# Editing a nanobody against an Immunity protein 35 domain-containing protein

Target, an Immunity protein 35 domain-containing protein from Chitinophagaceae: MLNFEQAKVIALSKLKEIENEAKIRLAFFENDTLSFDYGWVFFYQSEEFVKTGDTQNMIGGNAPILIDKYDGNIYLTGTRKDIKEYVKIYSEFKKTWLS

Starting nanobody, numbered sequentially rather than by an antibody scheme: QVQLQESGGGLVQPGGSLRLSCAASGTTVSKSDMGWYRQAPGKERELVASISSDGATLYAESVEGRFTISRDNVKNTLYLQMNSLKPEDTAMYYCRDVTKDSWGQGTQVTVSS

Predicted structure:
């Protein structure tokens, strides 16, 4: 089972991949990370938006990164729903195969 | 009572495509939270993709961009379109209705040259 620092390393590695593909500097909203029973959700945006709040720098398609604490798998949520709904959905799917 | 029947598995070469089907009875696919799971030999079962009753989807990063979950409300059937298949996708694939807590029997996918 992962601790938060291990999960953050995985999430940062994935963020770097997204950054390289998109050709845009990215950063986490460090204070917004969600913890829940099965892992963590990391939120990101362009580095410039995270630093300045200037909406001209906002990007789309920045689905949060969900890290499962038990197996280290990465899940990409959509942006269609509130994140608490995605966490609830994921938790129901995770709960059923652990039982 | 809910019954889920998977089909569409088989042997395919790397880079190939398959479409899995899960025909449902005793439940309405469009009103349920549905998912595809897989289990490779010696590994734990894992969630591959899910679709909620309102159509929101979630994918494992390992399949994102290659697999697409969808449903056909007329046929009451859940689908998994699998493109760009890799040997590591080899597993037994299971359909699940999470809302009704029901599983299918599984369909084998084998990706080998």
């Amino acid at each position: 089972m992962l601790n938060f620092e291990q999960a953050k390393v995985i999430a940062l590695s994935k963020l770097k991949e997204i950054e390289n593909e998109a050709k845009i500097r990215l950063a986490f909203f460090e204070n917004d990370t969600l913890s829940f029973d099965y892992g963590w959700v990391f939120f990101y945006q362009s580095e410039e938006f995270v630093k300045t709040g200037d909406t001209q720098n906002m990007i789309g398609g920045n689905a949060p990164i969900l890290i499962d604490k038990y197996d280290g798998n990465i899940y990409l949520t959509g942006t269609r729903k509130d994140i608490k709904e995605y966490v609830k959905i994921y938790s129901e799917f995770k709960k059923t195969w652990l039982s | 009572q809910v019954q889920l029947q998977e089909s569409g598995g088989g042997l395919v070469q790397p880079g190939g495509s398959l479409r899995l089907s899960c025909a449902a009875s005793g439940t309405t696919v469009s009103k349920s939270d549905m998912g595809w799971y897989r289990q490779a030999p010696g590994k734990e079962r894992e969630l591959v993709a899910s679709i909620s009753s309102d159509g929101a989807t979630l994918y494992a990063e390992s399949v994102e961009g290659r697999f697409t979950i969808s449903r056909d409300n007329v046929k009451n059937t859940l689908y998994l379109q699998m493109n760009s298949l890799k040997p590591e996708d080899t597993a037994m694939y299971y359909c699940r209705d999470v809302t009704k807590d029901s599983w299918g029997q599984g369909t084998q996918v084998t990706v080998s040259s």

Every structure and binding effect described here is computed, and none is measured.

## D54→N

What happens when D54, in the binder's CDR2, loses its charge?

Result: The variant scores below the starting design. D54 forms a salt bridge with target K81, though it also lies near the like-charged E85. Asparagine hydrogen-bonds to both, and binder W103 gains contact with target W97, but these gains apparently do not repay the lost salt bridge.

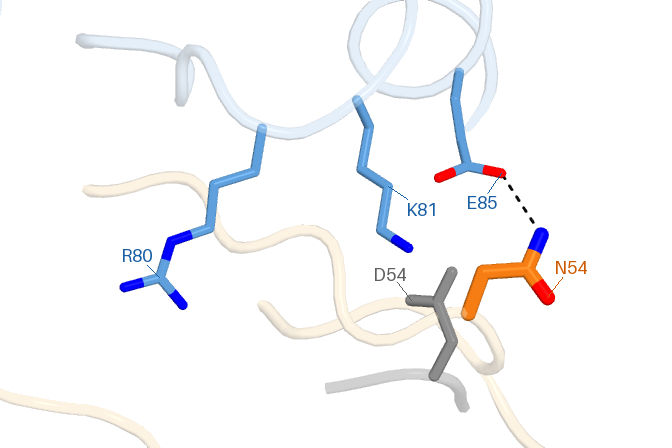
D54→N beside R80, K81 and E85, with the old side chain gray, the new one orange and target residues blue. In every panel, a dashed line is a polar contact in that particular model; the text follows the consensus of the predictions, so the two can differ.

## G55→K/L58→V

How does CDR2 fare with a lysine at 55 and a shorter side chain at 58?

Result: This pair underperforms the starting design in silico. G55 only grazes target R80, and lysine finds no lasting partner. Valine keeps leucine's contact with target Y75 but trades Y90 for Y86. Either edit could be responsible.

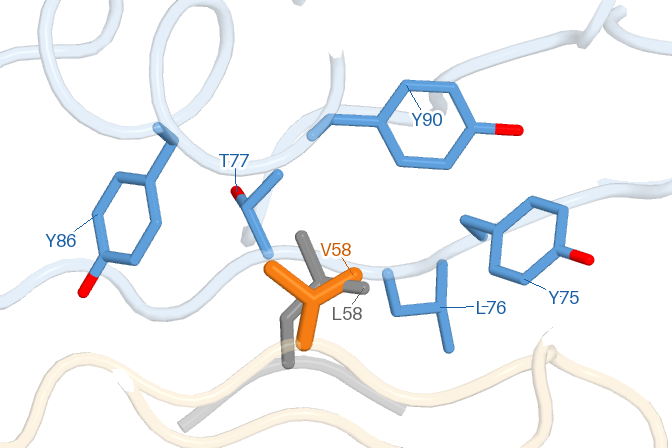
L58→V among target Y75, Y86 and Y90.

## D33→N/L58→F

What about a neutral residue at 33 in CDR1, together with an aromatic ring at 58?

Result: The variant scores far below the starting design. Beforehand, D33 rests against target F93, and L58 against Y75 and Y90. Afterward, the binder cannot be placed reliably, so there are no new contacts to interpret. The ring may crowd the tyrosines, but D33→N could equally be the cause.

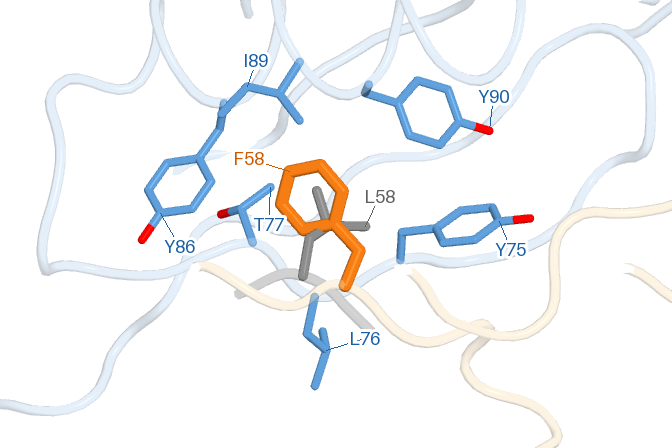
L58→F with target Y75, Y86, I89 and Y90.

## S50→A

Does removing a single hydroxyl from CDR2 matter?

Result: S50→A outperforms the starting design in silico, and this variant becomes the working design. Serine and alanine both touch target F93, so the difference probably lies in chemistry. Burying a hydroxyl against a phenyl ring costs it its water partners, whereas a methyl group suits that setting.

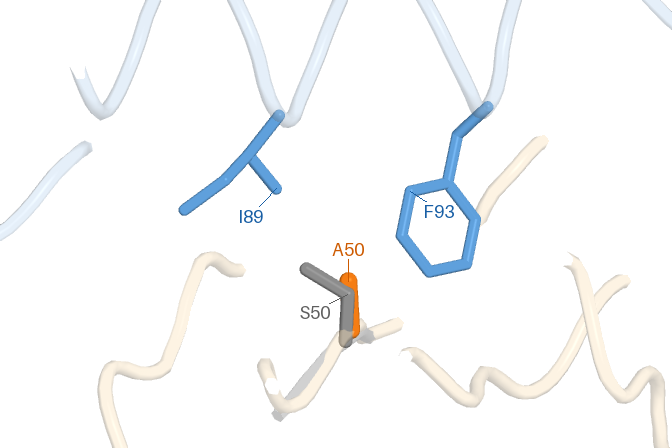
S50→A next to target I89 and F93.

## Y59→E

What follows if the tyrosine at the end of CDR2 becomes an acid?

Result: The variant scores about level with the working design and is not kept. Either residue makes a backbone-to-backbone hydrogen bond with L76, on a target strand, and such a bond needs no particular side chain. Binder E64 gains a salt bridge with target K14, to no evident benefit.

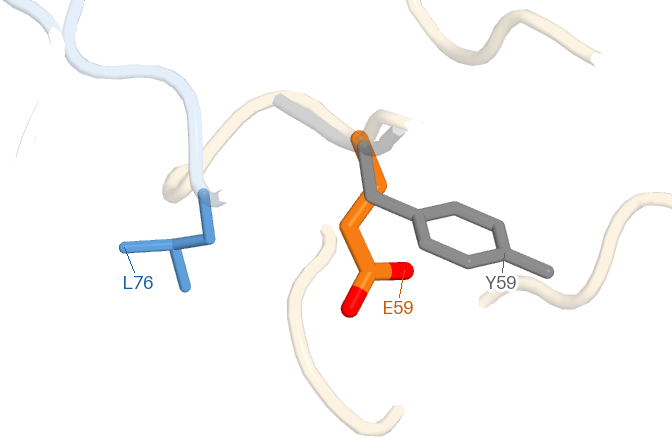
Y59→E near target L76.

## G55→S/Y59→N

How do small polar residues do at these CDR2 positions?

Result: The computed outcome is essentially unchanged, and neither edit is carried forward. In the working design, G55 hydrogen-bonds to target R80 through the backbone, while serine only brushes that residue. N59 preserves the backbone bond to target L76, again suggesting that this position accepts varied side chains.

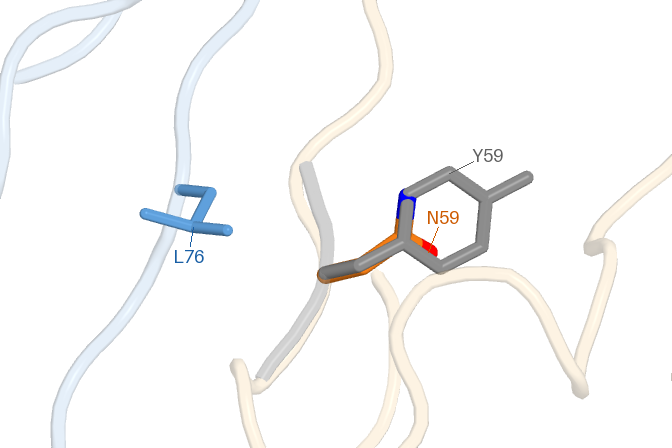
Y59→N near target L76.

## A56→Q/V98→G

What if position 56 in CDR2 grows while position 98 in CDR3 loses its side chain?

Result: In silico, the pair underperforms the working design by a wide margin. A56 touches target K81 and Y86; glutamine keeps the K81 contact and hydrogen-bonds to Y86. V98 lies against E92 and F93 on a target helix, which glycine scarcely reaches. Uncovering F93 is a plausible cost, although neither edit is tested alone.

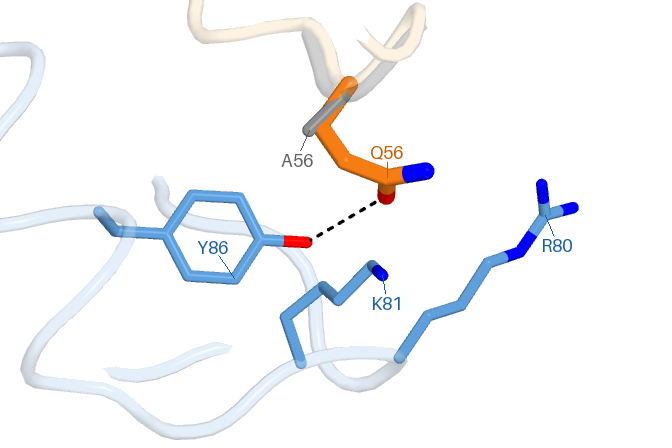
A56→Q beside target R80, K81 and Y86.

## L58→I

Can moving one methyl branch at CDR2 position 58 make a difference?

Result: The variant scores above the working design and replaces it, carrying A50 and I58 forward. Leucine contacts target Y75 and Y90, and isoleucine adds Y86 and I89. Since the two are isomers, shape is the likely explanation: isoleucine seems to fit the hydrophobic patch between the target's strand and helix more fully.

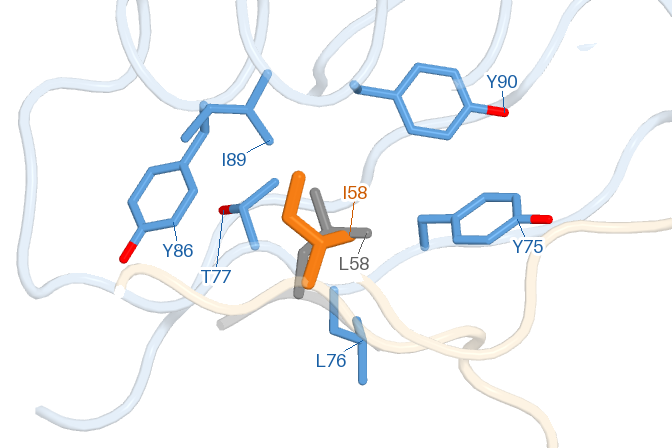
L58→I among target Y75, Y86, I89 and Y90.

## R96→K/V98→Q

How does CDR3 respond to a different positive residue at 96 and a polar one at 98?

Result: This variant scores below the working design. R96 hydrogen-bonds to target T96, backbone included, while lysine hardly reaches it. Glutamine retains valine's contacts with target E92 and F93, adding hydrogen bonds to T96 and the E92 backbone.

Elsewhere, binder E46 loses its bond to target N73, binder D54 exchanges its K81 salt bridge for a backbone bond, and contact with target W97 passes from binder R45 to E46 and L47. The lost polar links may outweigh the new ones, but the two edits cannot be separated.

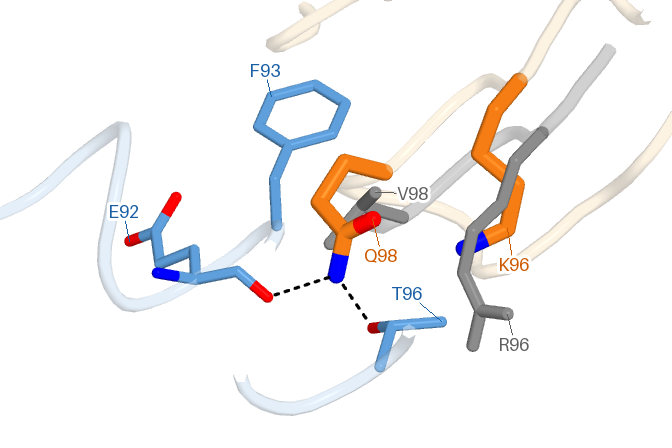
R96→K/V98→Q with target E92, F93 and T96.

## D54→N

What does this CDR2 edit do with A50 and I58 in place?

Result: It scores far below the working design. The binder is modelled in a different pose, where N54 has only a faint contact with target T96 in place of the K81 salt bridge. That charge pair may help fix the binder's orientation.

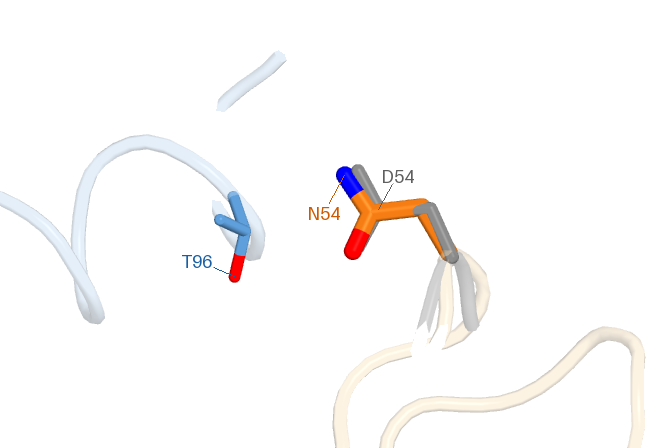
D54→N near target T96, with the old binder laid onto the new pose.

## A56→M/Y59→M

What comes of placing methionines at both of these CDR2 positions?

Result: The pair outperforms the working design in silico, and both edits join A50 and I58. Here A56 touches only target K81, while the long, flexible methionine also reaches E85, Y86 and I89. M59 keeps the backbone bond to target L76. Binder R96 fits less closely against target T96 but gains a hydrogen bond to the F93 backbone. The broader contact at 56 is the likelier source of the gain, though no variant isolates it.

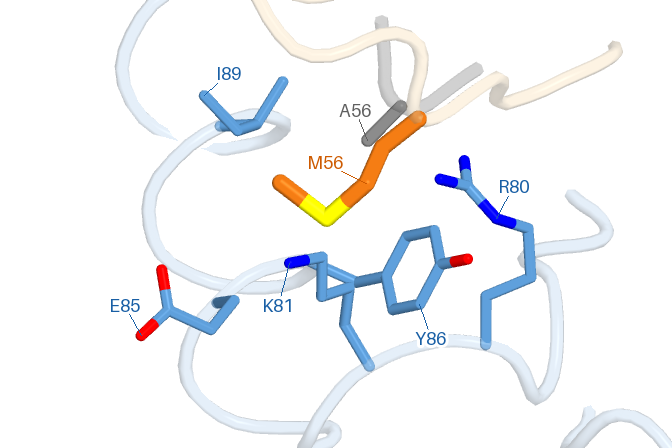
A56→M against target K81, E85, Y86 and I89.

## A50→S/M59→Y

What happens when CDR2 positions 50 and 59 return to their starting residues?

Result: The variant underperforms the working design in silico. Position 50 still touches target F93, and 59 still bonds to the L76 backbone, so the contacts do not explain the drop. The restored hydroxyl at 50 is a reasonable suspect.

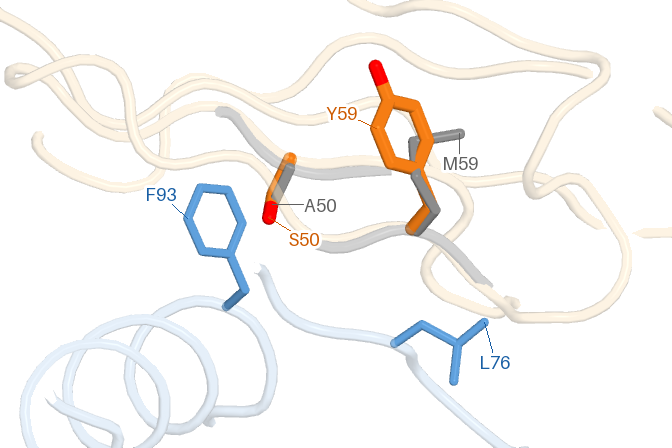
A50→S/M59→Y with target F93 and L76.

## A50→S

And if only position 50 goes back?

Result: This variant also scores below the working design. Serine keeps the contact with target F93, but binder R96 loses its bond to that residue's backbone. Serine at 50 is thus enough to cause a drop, supporting the inference that this spot prefers a nonpolar group.

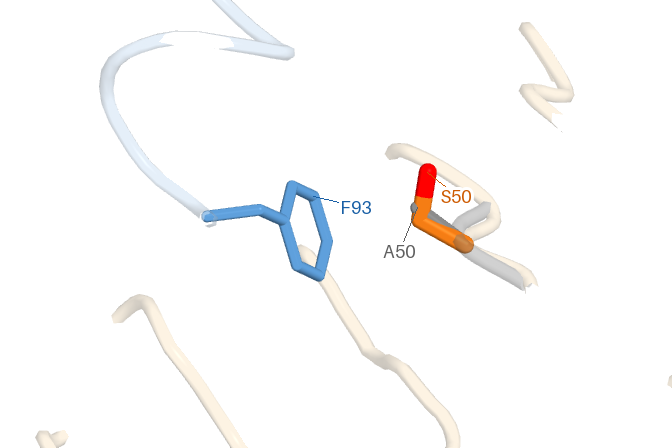
A50→S next to target F93.

## I58→V

Does valine, branched like isoleucine but a carbon shorter, serve at CDR2 position 58?

Result: I58→V underperforms the working design in silico. Valine holds on to target Y75 but gives up Y86, I89 and Y90 on the helix. Branching alone appears insufficient without the length to span the patch.

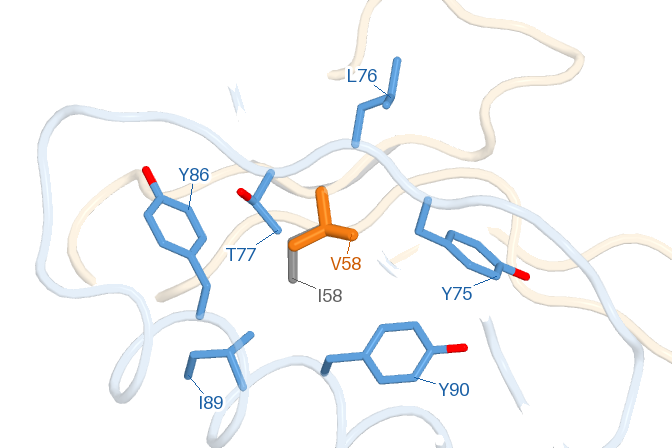
I58→V among target Y75, Y86, I89 and Y90.

## D54→N/M59→Y

How does CDR2 fare with asparagine at 54 and tyrosine at 59, now that M56 lies between them?

Result: The pair scores below the working design. The salt bridge to target K81 disappears, N54 settles on no partner, and binder M56 also loses K81. Y59 maintains the backbone bond to target L76. Given the earlier results at 54, the missing charge is the more probable cause.

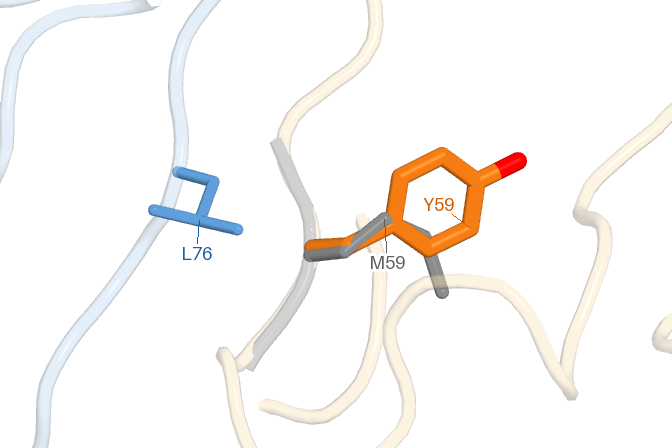
M59→Y near target L76.

## G55→K

What does a lysine at CDR2 position 55 do on its own?

Result: The variant scores on a par with the working design and is not adopted. Glycine's backbone bond to target R80 gives way to a glancing contact, so that bond seems dispensable. This points to valine as the liability in G55→K/L58→V, although that pair was made in the starting design.

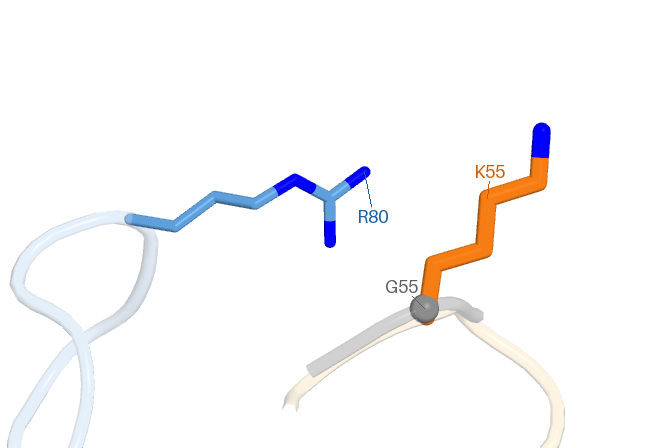
G55→K beside target R80.

## The final design

The best design overall carries S50→A/A56→M/L58→I/Y59→M, all in CDR2. It scores far above the starting design, and its interface is predicted with confidence.

Final sequence: QVQLQESGGGLVQPGGSLRLSCAASGTTVSKSDMGWYRQAPGKERELVAAISSDGMTIMAESVEGRFTISRDNVKNTLYLQMNSLKPEDTAMYYCRDVTKDSWGQGTQVTVSS

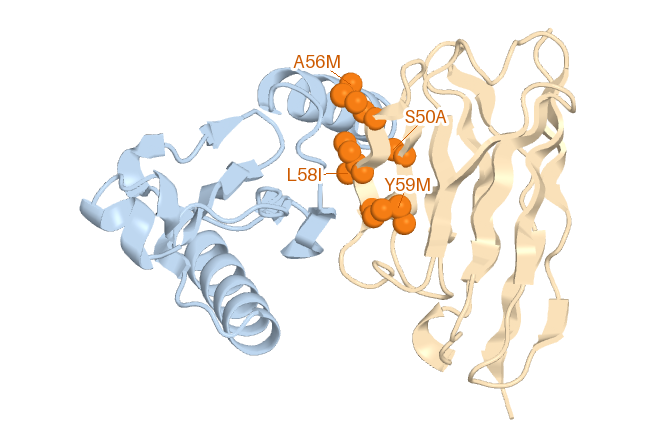
The whole final complex, with the target pale blue, the binder pale orange and the side chains that differ from the start as orange spheres.

## What this target wants from a binder

The predictions favor well-fitted nonpolar side chains over the target's Y75, Y86, I89, Y90 and F93. On the binder, that means alanine at 50, isoleucine at 58 and probably methionine at 56. They also favor aspartate at 54, opposite target K81. Binder position 59 bonds through its backbone and tolerates varied side chains, while 55 accepts serine or lysine as well as glycine.

In CDR3, the predictions support keeping R96 by target T96 and V98 against F93, though both are changed only in paired edits. The binder's framework also carries part of the modelled interface: Y37 and L47 cover target F93, L47 bonds to Y75, E46 bonds to N73, and E61 pairs with K14 and the I74 backbone. No variant tests these framework residues.

The computed results argue against serine at 50, asparagine at 54 and valine at 58. The pairs D33→N/L58→F and A56→Q/V98→G are also best avoided, though the blame within each remains unresolved. Extra hydrogen bonds do not reliably raise predicted binding here, and the gains come with edits that give the target's aromatic surface a better nonpolar partner.